A minibinder for a Hellea acyl-CoA thioesterase

A phenylalanine, the site's only aromatic residue, sits among valines on the strands of this target, an acyl-CoA thioesterase from Hellea sp. Loops carrying lysine and arginine border it. Every structure here is computed, and every binding outcome comes from a prediction, not a measurement.

Target sequence: MKRPSTPKKDIYKYFIRIKTRWNDNDSYGHVNNAIYHEYMDTVVNNFLIEHKITNSSESSPIGFVVSNSCTYFRPVKYPDTLNIGLRIIKIGKSSVTYDVGIFKNNEPEASARGTYVHVYVDKKMRKPICISNKMENKLNKIRSLSN

Starting binder, 94 residues: SLKEELRKALRRLAEEFAKNANDFEALQEARFEFFDLVERYAKANGANEAKQEEAFRIFLRLVVFLDNEPGSGDEDYIEAKLEYFYEELLEVLS

Predicted complex (target, then binder):
């Protein structure tokens, strides 16, 4: 059985850039695993806000994180700079599955890769919504099934 | 009883999912009926906010499970899979 290869940047459709902070490191000198989930939160929410899918207003849907997971290939540490890539690999009736690639500095292969699942919920009622055609069209901007 | 109503709502949800891949309004109605009963059951058993939030998150996992299942399935198979979420809900709310 072959070991899975790390993803390359070209499968991702949306990127942000983050500078690691001194306090991101744990006592072993590398970014704490919990901080990787914050990086995933950041790229997903930046996309949603930038494309006006969600925002801080009470009238828009909110994504609840149902699961997230991360595979680590190489350590990341302060003062690395991160290019964090995002794509959508599945749009369900109420859920969206994101694939996140974390690339340090100018490296072509990911240092980490995560799966991040939202269920979209009416903010006031706290009930799952069906993703509308309009919302789906916006989400499709970063949909990719490439491997 | 609320528990009996909740069990019947679980079966109706499995039936709607298995039969109505293209009628997501009916599926949505069945999901809301089920979760409304979860909320009523939680209150009847005196569940605190932490347990109510846990139940909500179990329900969201059920929603993701259904989103990932093929749209045309054996309703008995779907109900069997939903039983795991139902059992988790009862454990949290008991």

The binder's helix 3 lies across the target's Phe64, Val66, Val117 and Val119. Together with helix 2, it also meets the target loops spanning Gly92 to Ser94 and Arg126 to Cys130. Each trial changes the parent, meaning the best binder so far.

In trial 1, variant Q28R/E53I/F56L behaves as a severely compromised binder in the prediction. Binder Gln28 hydrogen-bonds to the backbone of target Pro128, whereas arginine finds no steady partner. Isoleucine at 53 gives up the salt bridge to target Arg126, and leucine at 56 keeps target Phe64 and Arg126 but loses Val121. Any of these losses could contribute.

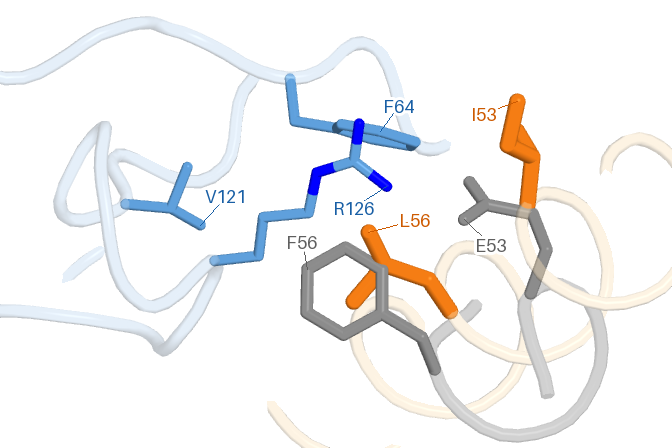
F56L and E53I by target Phe64, Val121 and Arg126, with old side chains gray, new ones orange and target residues blue. Dashes in these pictures mark polar contacts in a single prediction; a bond that most other predictions lack is treated as absent in the text.

In trial 2, predicted affinity after F56G is sharply reduced. The parent's ring on helix 3 rests against target Phe64, Val121 and Arg126, and without it the binder cannot be placed reliably. Glycine probably leaves a gap and also loosens the helix.

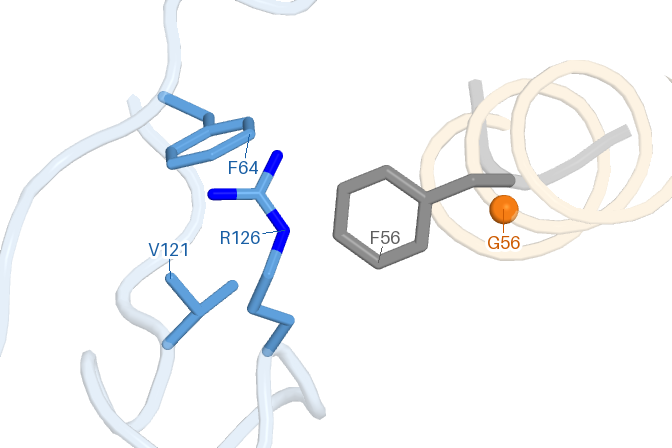
F56G by target Phe64, Val121 and Arg126.

In trial 3, D67N greatly weakens the modelled association relative to the parent. Binder Asp67, on helix 3, nestles against target Gly92 and Lys93 and hydrogen-bonds to the backbone of Lys93, Ser94 and Ser95, as well as the Ser95 side chain. Asparagine yields no dependable complex despite its similar size. The loop likely needs a charged carboxylate, with both oxygens able to accept hydrogen bonds.

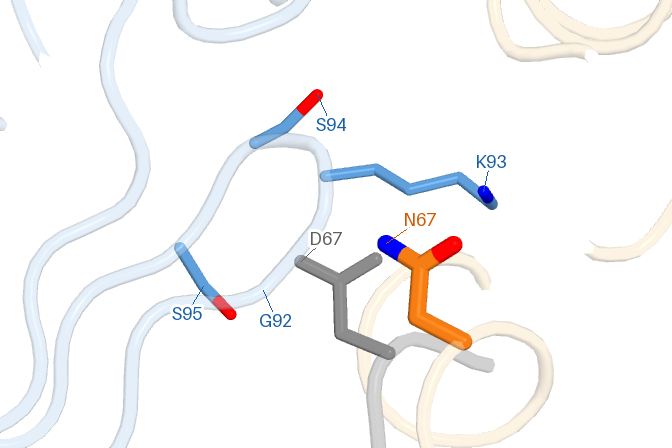
D67N, laid onto the parent's pose, by target Gly92, Lys93, Ser94 and Ser95.

Trial 4 flags L60R as probably far looser than the parent in the model. Binder Leu60 sits in the middle of helix 3's contact face, on target Phe64, Val66 and Val119. With arginine, the binding position becomes uncertain, plausibly because this greasy patch offers nothing to offset a buried charge.

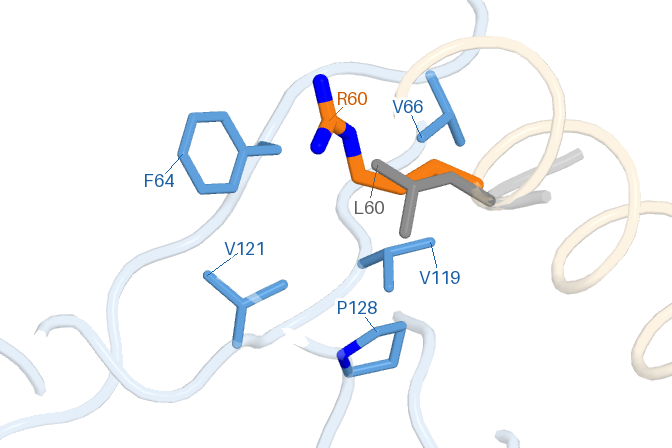
L60R by target Phe64, Val66, Val119, Val121 and Pro128.

In trial 5's Q28F variant, the computed bond with the target is weaker than in the parent. The new ring on helix 2 lies against target Ile129 and Cys130, but the hydrogen bond to the Pro128 backbone is gone. Nonpolar contact apparently does not repay that loss.

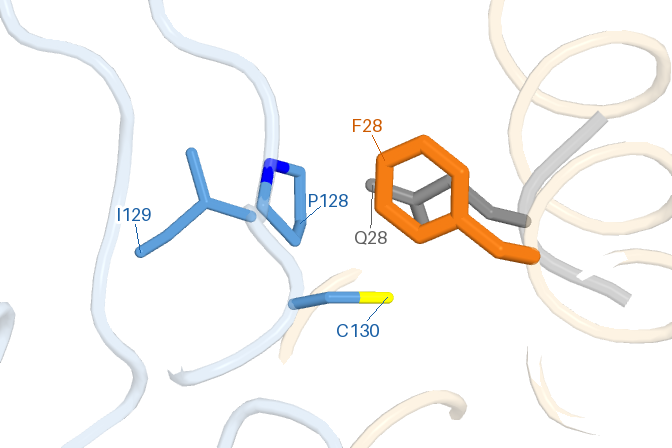
Q28F by target Pro128, Ile129 and Cys130.

In trial 6, variant Q28V is predicted to behave as a compromised binder. Valine also forfeits the bond to target Pro128 and only grazes Cys130. With large and small nonpolar side chains both falling short, glutamine's amide looks like the useful feature.

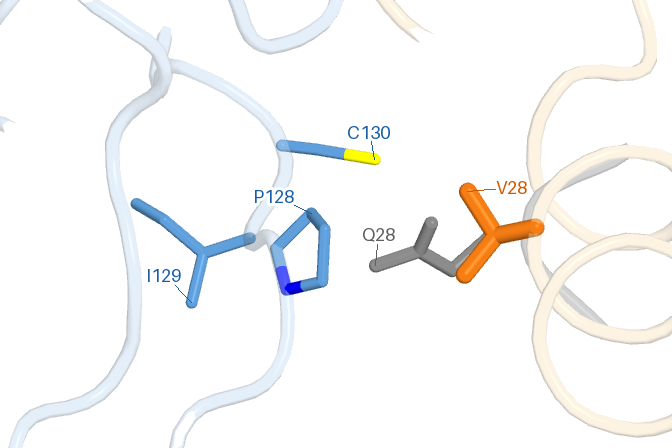
Q28V by target Pro128, Ile129 and Cys130.

In trial 7, expected affinity after L27M, L60S and D67L is much reduced, and no convincing complex emerges. In the parent, binder Leu27 on helix 2 touches target Lys93. Serine at 60 offers little to cover the nonpolar strands, and leucine at 67 cannot reproduce aspartate's hydrogen bonds. The trial does not separate these effects.

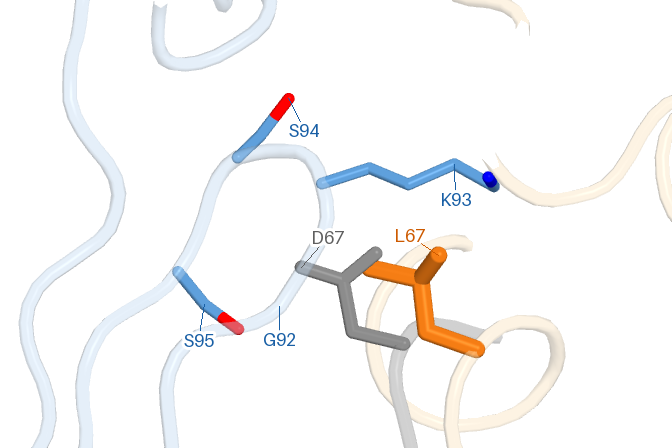
D67L, laid onto the parent's pose, by target Gly92, Lys93, Ser94 and Ser95.

In trial 8, Q28M, R31K and V64S together greatly weaken the predicted association relative to the parent. They replace the binder residues that hydrogen-bond to target Pro128 (Gln28), hydrogen-bond to target Ser94 (Arg31) and lean on target Val66 and Val117 (Val64). The variant's placement is unresolved, and polar and nonpolar losses may both matter.

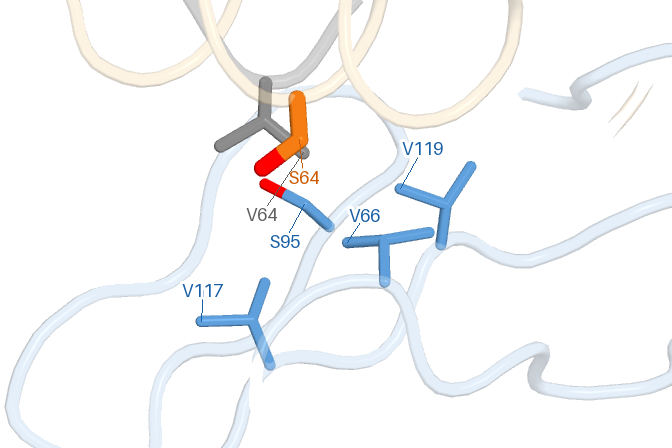
V64S by target Val66, Ser95, Val117 and Val119.

Trial 9 flags V63P as probably much looser than the parent, by computation. Binder Val63 contacts target Val119 and Pro128, while proline keeps only Pro128. Binder Phe56, Phe59 and Leu60 also lose contacts, although Phe24 gains some. That spread suggests proline distorts helix 3, since it cannot donate a backbone hydrogen bond.

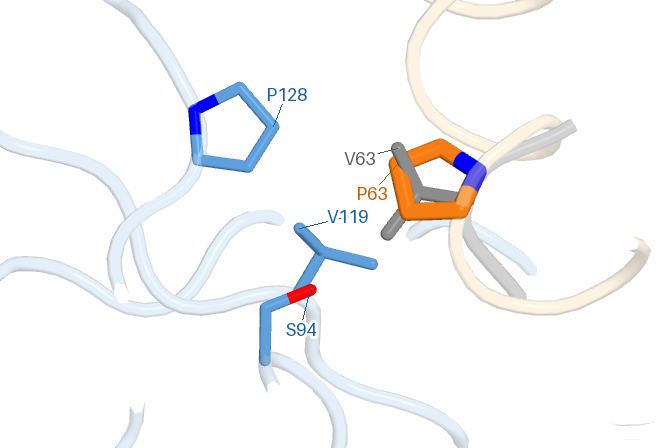
V63P by target Ser94, Val119 and Pro128.

In trial 10's D67P variant, the modelled bond is far weaker than in the parent, with no trustworthy binding arrangement. Proline may strain the helix, but like asparagine and leucine it also lacks the carboxylate that holds the target's Lys93 to Ser95 backbone.

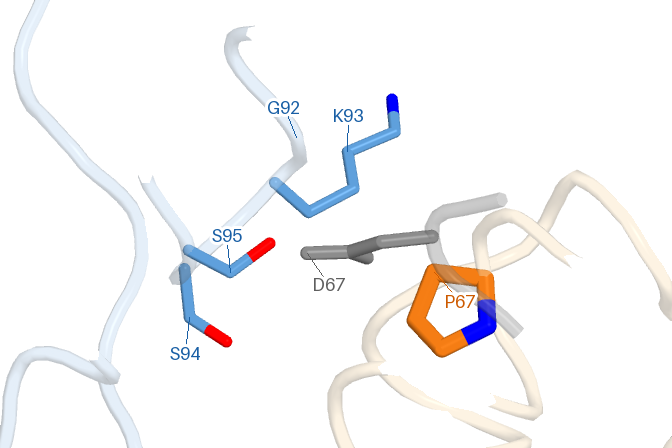
D67P by target Gly92, Lys93, Ser94 and Ser95.

In trial 11, variant F56L behaves as a compromised binder in the model. Leucine still reaches target Phe64 but lets go of Val121 and Arg126, so a broad, flat ring seems to fit better. The drop is smaller than in trial 1, implying that Q28R, E53I or both add a cost there.

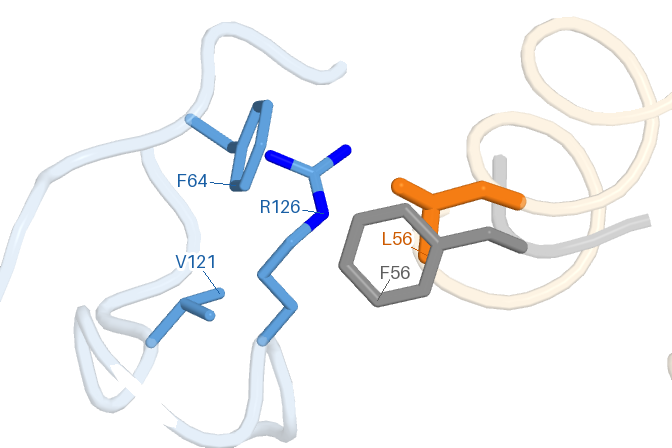
F56L by target Phe64, Val121 and Arg126.

In trial 12, computed affinity after A21P, R31A and N68D is reduced. Proline at binder loop position 21 preserves the backbone hydrogen bond to target Lys93. Aspartate at 68 stays against target Lys90 and adds a salt bridge, while alanine at 31 drops the hydrogen bond to target Ser94. Whatever the new bridge offers, it does not rescue the combination.

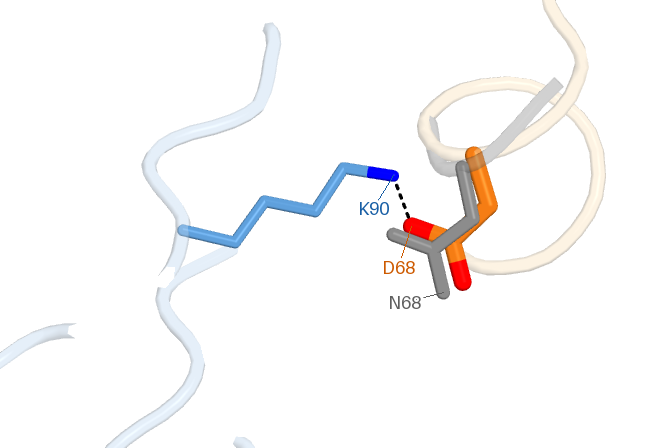
N68D by target Lys90.

In trial 13, V64Q strongly weakens the predicted association relative to the parent. On helix 3, glutamine keeps valine's contacts with target Val66 and Val117 and extends to Ser95 and Val119, while binder Phe56 slips off target Val121. The wider reach is no help, perhaps because it puts a polar amide among valines without a hydrogen-bond partner.

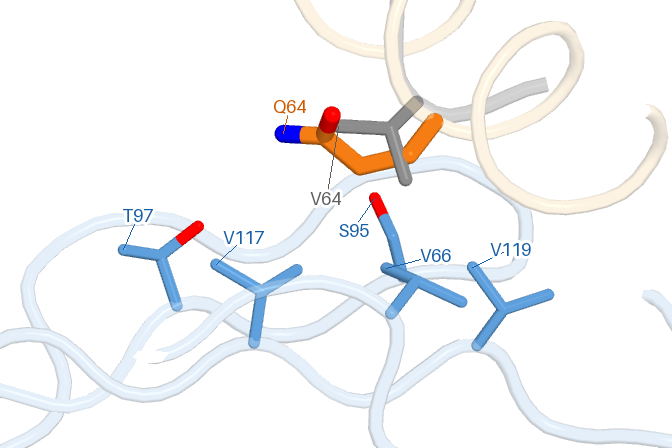
V64Q by target Val66, Ser95, Thr97, Val117 and Val119.

Trial 14 flags L27Q/L60I/V63Q as probably far looser than the parent, and the prediction settles on no clear placement. Glutamines replace nonpolar side chains that meet target Lys93, Val119 and Pro128, and isoleucine alters the shape presented to target Phe64 and Val66. Isoleucine's own effect cannot be read from this mixture.

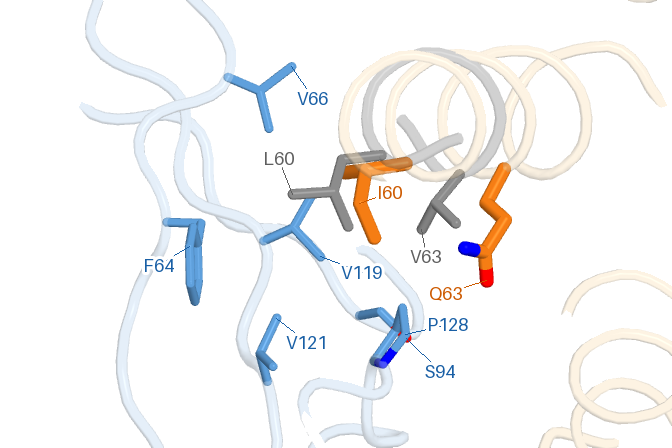
L60I and V63Q, laid onto the parent's pose, by target Phe64, Val66, Ser94, Val119, Val121 and Pro128.

In trial 15's F56Y variant, the predicted bond is stronger than in the parent. Tyrosine keeps the ring against target Phe64 and Arg126 and adds a hydrogen bond to the Arg126 backbone, presumably through its hydroxyl. This appears to outweigh losing both the contact with target Val121 and binder Arg57's hydrogen bond to the target Val65 backbone. F56Y is carried into the new parent.

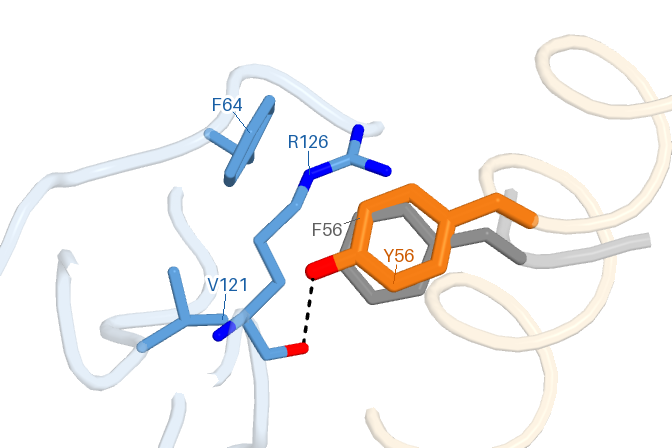
F56Y by target Phe64, Val121 and Arg126.

In trial 16, variant L27V/E39L/K43A is predicted to behave as an improved binder. All three positions lie on helix 2, and none holds steady contact with the target before or after; binder Leu27 has already drifted from target Lys93 in this parent. The contacts do not explain the gain, and all three changes are carried forward together.

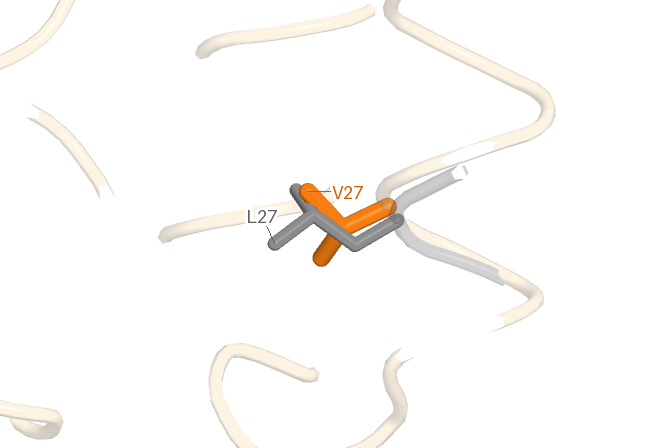
L27V, with no target residue close enough to draw.

In trial 17, modelled affinity after N20S, R31A and E75D is sharply reduced. Binder positions 20, in a loop, and 75, on helix 4, have no lasting target contact with either side chain. Binder Arg31 only brushes target Ser94 and Pro128, and alanine loses even that. R31A also features in trial 12's decline but is never tested alone, and such faint contacts hardly explain so large a drop. The parent stands.

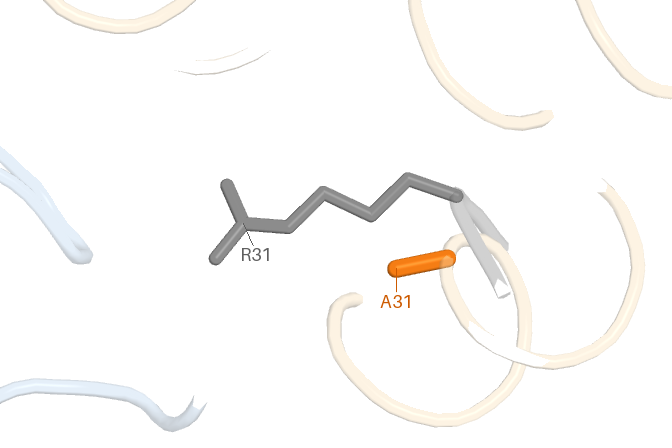
R31A, with the old binder laid onto the new pose and no target residue close enough to draw.

The best design overall comes from trial 16 and carries L27V, E39L, K43A and F56Y. It is predicted to bind far better than the starting design, with a confidently modelled interface.

Final binder: SLKEELRKALRRLAEEFAKNANDFEAVQEARFEFFDLVLRYAAANGANEAKQEEAYRIFLRLVVFLDNEPGSGDEDYIEAKLEYFYEELLEVLS

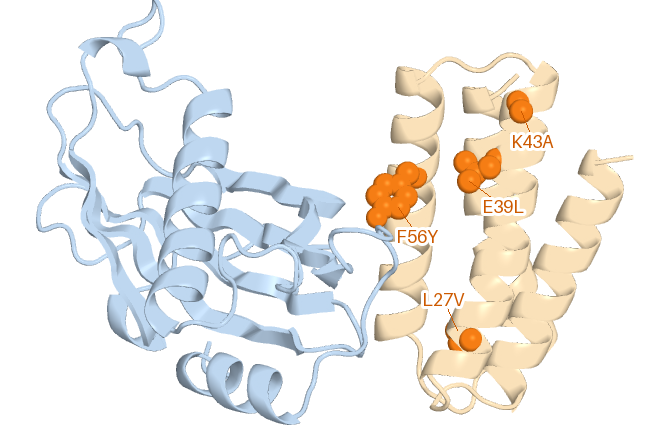
The final complex, with the target pale blue, the binder pale orange and side chains that differ from the start as orange spheres.

For this target, the predictions favor a helix that covers the nonpolar strands while polar groups grip the backbone of the neighboring loops. Binder position 56 wants an aromatic ring against target Phe64 and Arg126, with tyrosine the best of those tried. Position 67 wants aspartate for the target's Lys93 to Ser95 backbone, and position 28 wants glutamine for the Pro128 backbone. Between them, binder Leu60, Val63 and Val64 supply nonpolar cover for target Phe64, Val66, Val117 and Pro128. Binder Glu53, paired with target Arg126, and binder Arg31 seem worth keeping, though neither is changed alone. The predictions disfavor smaller, nonaromatic side chains at 56, nonpolar ones at 28, charged or polar ones over the strand patch, proline in helix 3's contact face and even a close neutral substitute for Asp67.